# Substitutions in a minibinder against a PEP-utilizing enzyme

The target was a PEP-utilizing enzyme from Bacillota.

Target sequence: MPLTGQGRRNGRILTRPEDGDQLQPGEILVTSTTNIGWTPLFPKAAAIVTDVGAPLSHAAIVARELGIPVVVGCGDATAKLVTGDRIVVDGGQGTVRILEKIRESEDQTES

Starting binder sequence: PPPRKYLRVLIFAPDDYTGELKVHRYLYEVNEGEIERIKEEAEREAKRLSDNFVILFLLRDEGGPYELNYYIPYLKNQ

Co-folded model of the target and the binder:
Amino acid sequence: MPLTGQGRRNGRILTRPEDGDQLQPGEILVTSTTNIGWTPLFPKAAAIVTDVGAPLSHAAIVARELGIPVVVGCGDATAKLVTGDRIVVDGGQGTVRILEKIRESEDQTES
Amino acid sequence: PPPRKYLRVLIFAPDDYTGELKVHRYLYEVNEGEIERIKEEAEREAKRLSDNFVILFLLRDEGGPYELNYYIPYLKNQ
């Protein structure tokens, strides 16, 4: 409940658990799927988002045990998000919302 | 006046028949001298439960949040 809509968090897209040292405390972990090898990364995360998963998936079970908001089965979160995007995860509603894309104010210089 | 510490031990292991991840939960009020014994006991218990497990050891001071103190990874045990 108090973990939604408060504090804006950067998303961190990882493809392998071996890259877990890149996840900063308080970032939102975004990945395609997780298995038991990902488990030690979860305590650092403010929320978990996966493309694939069901209510009894690894990510859902571990996140709920740790009291971390989680949305599984988004389908295309890793395709739509880039590390550094500011996002909000509502585990109760099952939603992920992009507040700000990291590159939206960038000057464009073609060539 | 020494601050109390609390240790949560979470053993994540798949059920042998369904493959569904199960969580086994233990909570201790601890001194620092007890933590190593609890880690050893937790690993022995996890090995009895499954060939495949991960253990998280989450420690907090009274009034504070749990933080990961230690863990036992799955794939390197076998």

All structures and effects on binding came from computational prediction rather than measurement.

## The binder's strands and helix

Step 1 changed binder L to D at position 56 and Y to W at position 71, and was predicted to be very damaging. L56 had rested against target T39, P40 and P43, and Y71 against P40, but the variant could not be placed reliably. A carboxylate probably suited this largely nonpolar patch poorly, although the bulkier ring may also have contributed.

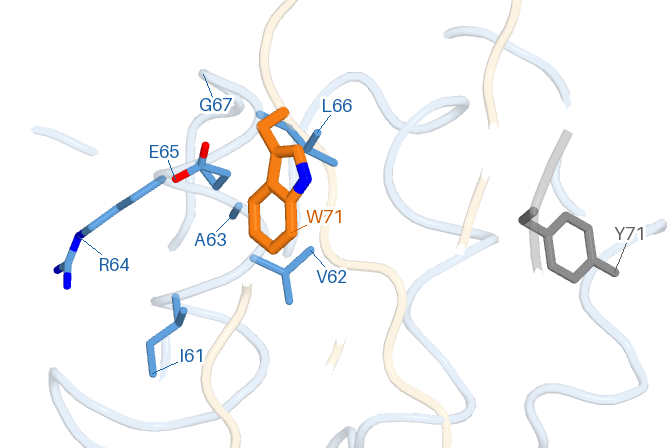
Y to W at position 71, overlaid on the earlier pose, with the old side chain gray, the new one orange and target I61 to G67 blue. In every panel, a dashed line is a polar contact in that particular model; the text counts only contacts that most of the models share.

Step 2, E to K at position 41 with I to V at position 55, ranked better and was carried forward. Neither position, on the helix and strand 3 respectively, touched the target consistently before or after, so the contacts did not explain the gain.

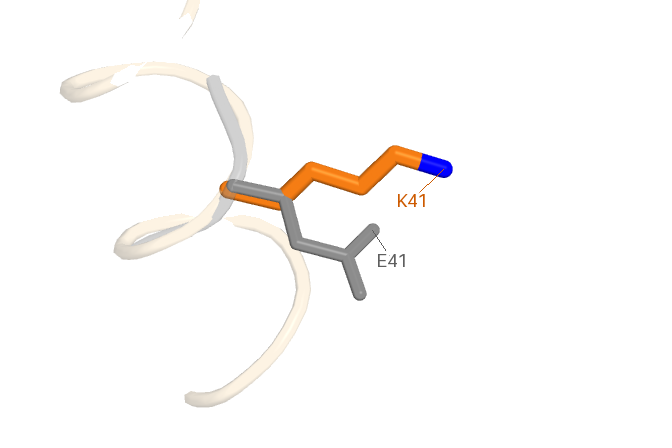
E to K at position 41, with no target residue near enough to draw.

Step 3 added P to E at position 14 and E to L at position 45, a pair predicted to be helpful and also kept. On strand 1, E14 lay against target I36, where proline had made no lasting contact; helix position 45 stayed out of the interface. The longer side chain may have supplied useful packing, but neither substitution was tested alone.

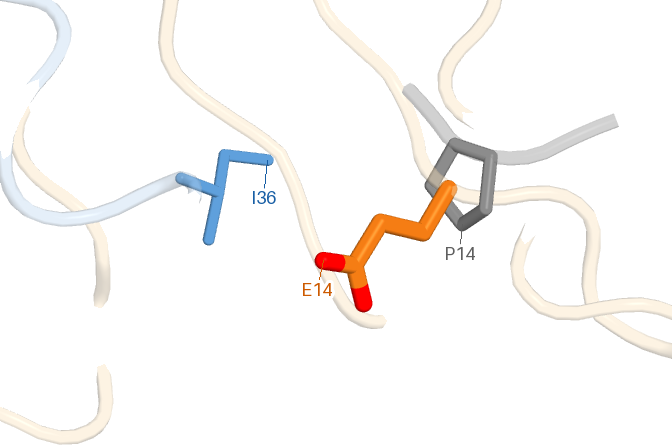
P to E at position 14, beside target I36.

## Strands 1 to 3

In step 4, F to K at position 12 and R to Y at position 25 were predicted to destabilize the complex severely. F12 had covered target T39, V62 and E65, while R25 had formed a salt bridge with E65. No dependable binding arrangement emerged, plausibly because aromatic packing and a charge pair were removed together.

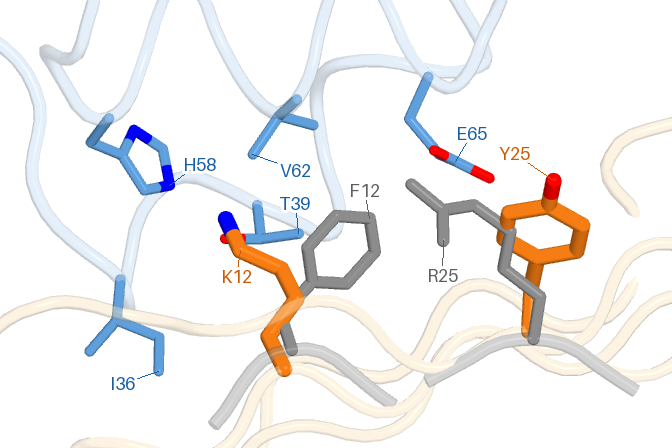
F to K at position 12 and R to Y at position 25, overlaid on the earlier pose with target I36, T39, H58, V62 and E65.

Step 5 combined E to S at position 14 with L to A at position 58 and ranked far worse than the best design so far. Serine only grazed target I36, and alanine lost leucine's faint contact with target L66. The shorter side chains may have shifted the fit, since the salt bridge from binder R8 to E65 also vanished, along with the packing of binder L56 on T39 and L68 on P43.

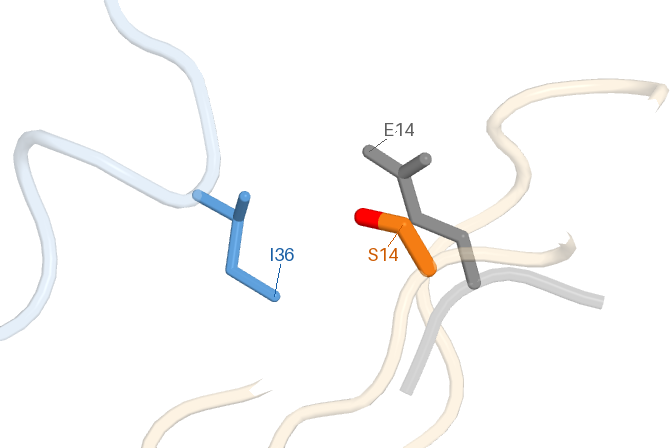
E to S at position 14, beside target I36.

With R to Q at position 8 and L to M at position 21, step 6 was expected to give a weaker binder. Neutral glutamine lost the salt bridge to target E65. Methionine, on strand 2, retained target H58 and I61 but not I36, and binder R25 no longer leaned on E65.

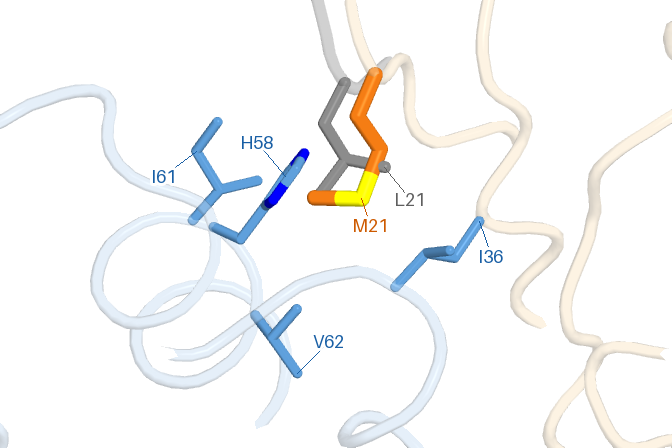
L to M at position 21, with target I36, H58, I61 and V62.

## Side chains facing target P43 and E65

Step 7 introduced V to M at position 23 and L to W at position 56, which were predicted to be very harmful. V23 had contacted target E65, and L56 had nestled among target T39, P40, P43 and L66. The variant had no trustworthy pose, suggesting too little room for one or both larger side chains.

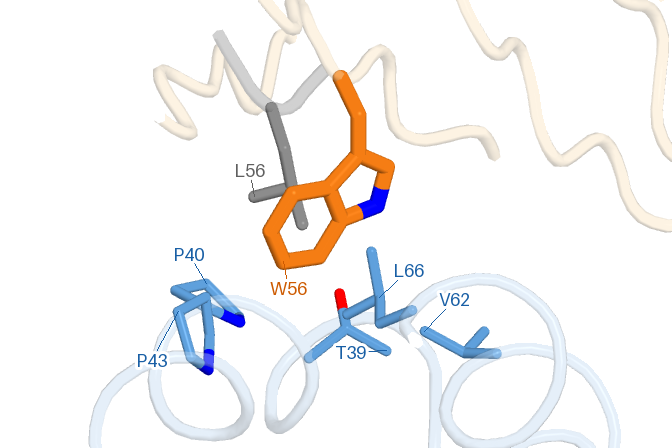
L to W at position 56, with target T39, P40, P43, V62 and L66.

Step 8, R to Y at position 8 with L to M at position 56, ranked far worse. Tyrosine offered target E65 a hydrogen bond in place of a salt bridge, while methionine kept target T39, P40 and P43 but lost L66. Charge at position 8, leucine's shape at position 56, or both appeared to matter.

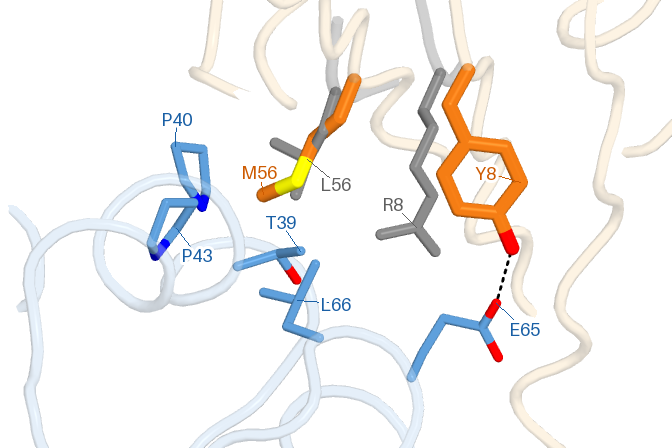
L to M at position 56 and R to Y at position 8, with target T39, P40, P43, E65 and L66.

Step 9 changed L to I at position 56 and L to R at position 68, and was predicted to be strongly destabilizing. Isoleucine, which branches nearer the backbone, retained target P43 and L66 but lost T39 and P40. On strand 4, arginine preserved leucine's contact with P43 and added hydrogen bonds to the target backbone at P43 and A45. These apparently did not offset the lost packing or the cost of partly burying a charge.

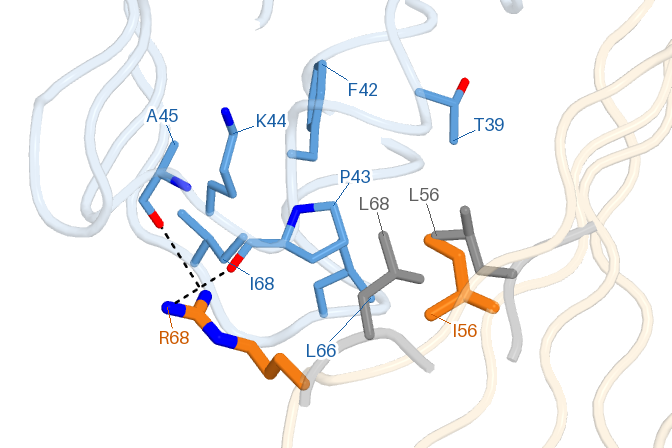
L to I at position 56 and L to R at position 68, with target T39, F42, P43, K44, A45, L66 and I68.

In step 10, R to Q at position 8 and L to A at position 58 were predicted to be highly damaging. The salt bridge to target E65 and the light touch on target L66 disappeared. Binder L56, L68 and Y74 also parted from target T39, P43 and I36, respectively, suggesting a wider loosening like that in step 5.

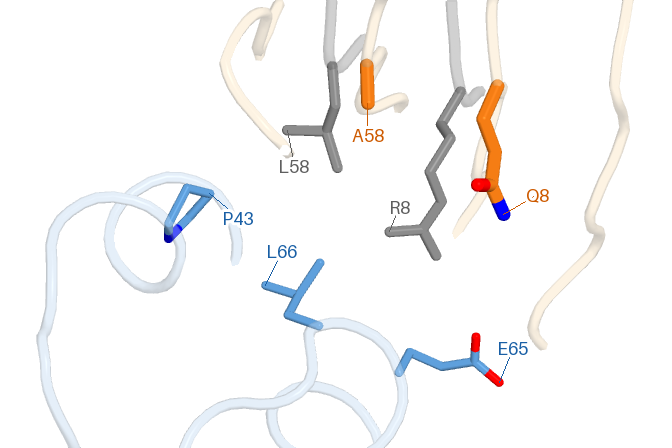
R to Q at position 8 and L to A at position 58, with target P43, E65 and L66.

## Side chains facing target I36, P40 and H58 to L66

Step 11 paired F to R at position 12 with N to S at position 52 and ranked far worse. N52 had merely brushed target I36, whereas F12 had spanned target T39, V62 and E65. As in step 4, the variant could not be positioned with confidence, suggesting that a positive charge was no replacement for the ring, even near E65.

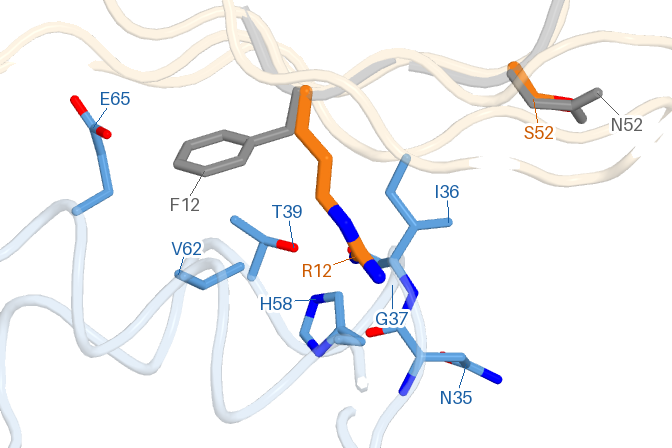
F to R at position 12 and N to S at position 52, overlaid on the earlier pose with target N35, I36, G37, T39, H58, V62 and E65.

Step 12, R to A at position 8 with Y to F at position 71, was predicted to be harmful. The ring at position 71 still met target P40 without its hydroxyl, but alanine could not pair with target E65. The missing salt bridge was the likelier cause, though it was not isolated.

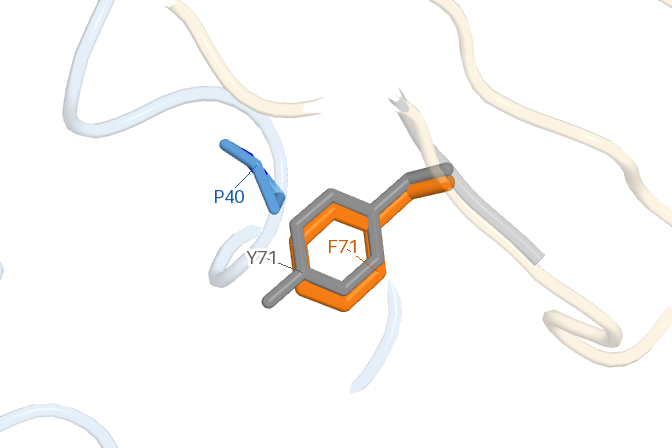
Y to F at position 71, beside target P40.

Step 13 changed L to Y at position 10 and L to V at position 21, and a much weaker binder was expected. Tyrosine kept the contact with target E65 and reached L66, while the shorter valine held target H58 and I61 but lost I36. Binder R8 also lost its salt bridge, perhaps displaced by the nearby ring.

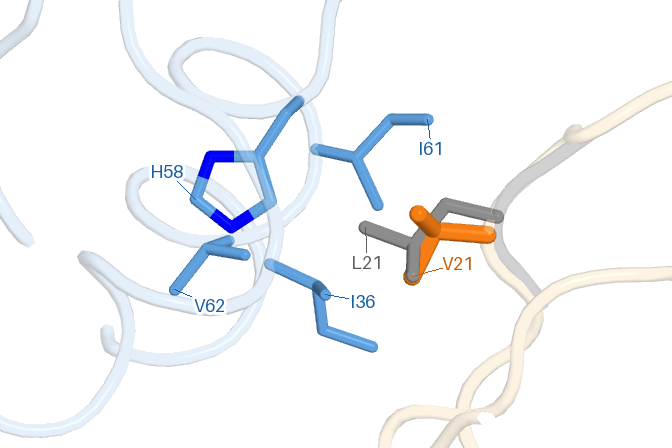
L to V at position 21, with target I36, H58, I61 and V62.

## Strand 4 and the rest of the sheet

In step 14, Y to F at position 6 and P to K at position 73 were predicted to stabilize the complex, and both were retained. Position 6 had no persistent target contact in either form. Unlike proline, K73 lay against target G37 and hydrogen-bonded to its backbone, while binder Y74 released I36 and G37. Glycine leaves its backbone accessible, which may have favored a hydrogen bond donor here.

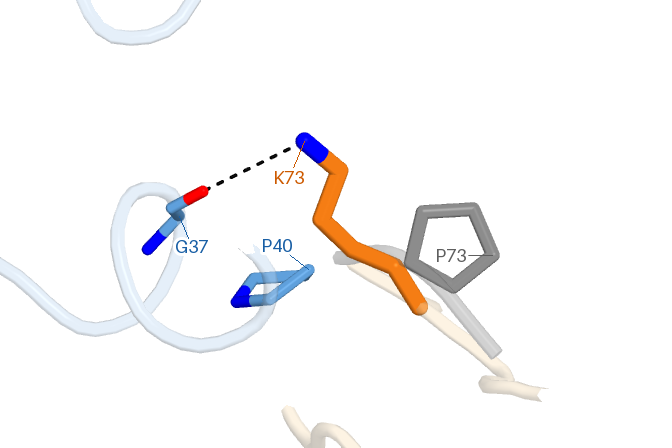
P to K at position 73, with target G37 and P40.

Step 15 brought L to K at position 56 and L to M at position 75, and was predicted to be severely damaging. L75 had only skimmed target I36 and G37, whereas L56 had sat against target T39, P43 and L66. No reliable complex was obtained, consistent with step 1 and with this patch disfavoring either charge.

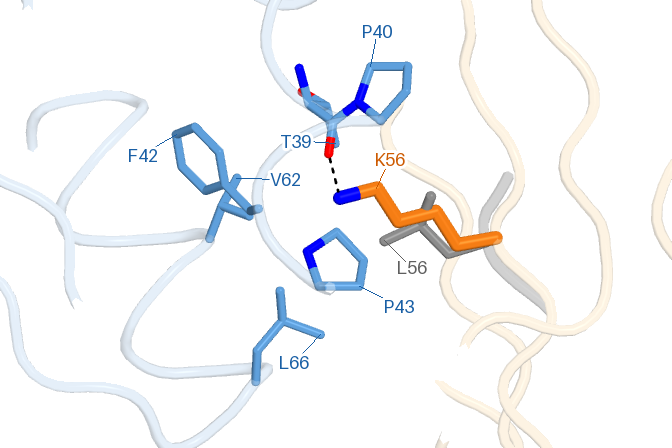
L to K at position 56, with target T39, P40, F42, P43, V62 and L66.

Step 16, T to D at position 18 with K to P at position 73, ranked worse than the best design so far. Loop position 18 stayed off the target. Proline removed the hydrogen bond and packing at target G37, although binder Y74 regained I36 and G37. This supported a role for K73 in step 14, without excluding an effect of D18.

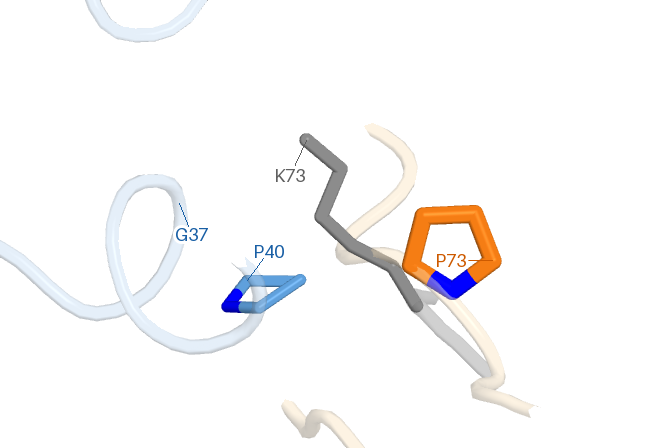
K to P at position 73, with target G37 and P40.

Step 17 changed L to R at position 10 and E to R at position 14, and was predicted to be harmful. R10 stayed against target E65 and added a salt bridge, but binder R8 lost its hydrogen bond to that residue's backbone. R14 scarcely reached target I36, against which E14 had packed. The extra charge pair apparently did not repay these losses.

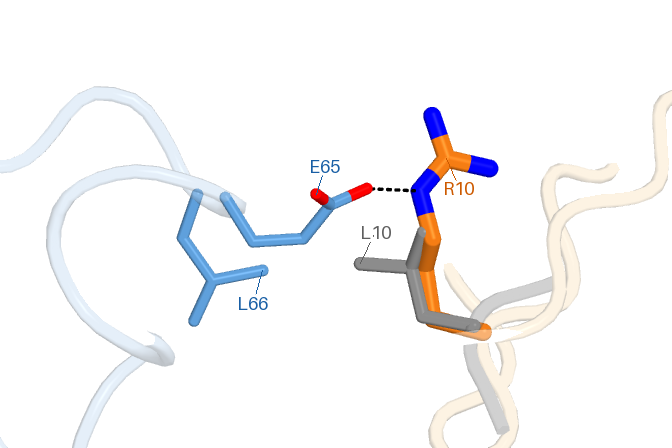
L to R at position 10, with target E65 and L66.

## The whole interface

The best design overall came from step 14. It ranked far better than the start, had a confidently predicted interface, and carried the substituted residues F6, E14, K41, L45, V55 and K73.

Final binder sequence: PPPRKFLRVLIFAEDDYTGELKVHRYLYEVNEGEIERIKEKAERLAKRLSDNFVVLFLLRDEGGPYELNYYIKYLKNQ

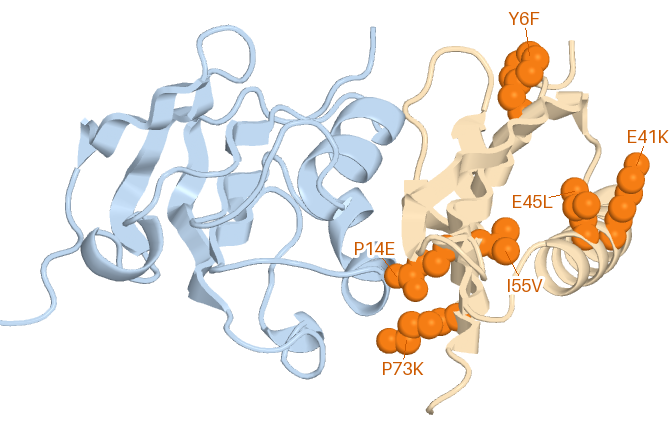
The final complex, with the target pale blue, the binder pale orange and side chains that differ from the start as orange spheres.

Because substitutions came in pairs, individual preferences remained inferences. The predictions favored a largely nonpolar sheet against the target's helices, with leucine at binder position 56 facing T39, P43 and L66, and phenylalanine at position 12 facing T39, V62 and E65. Around these, binder L21 covered target I36, H58 and I61, while binder V54, L58, L68 and Y71 lined the patch around P40 and P43. Target E65 was best served by arginines at binder positions 8 and 25, with aliphatic L10 and V23 alongside. Near target I36 and G37, the predictions favored glutamate at binder position 14 for packing and lysine at position 73 for a hydrogen bond to the backbone. They disfavored designs with charge, extra bulk or altered branching at position 56, charge at position 12, a neutral residue at position 8, larger residues at position 10, or shorter ones at positions 21 and 58.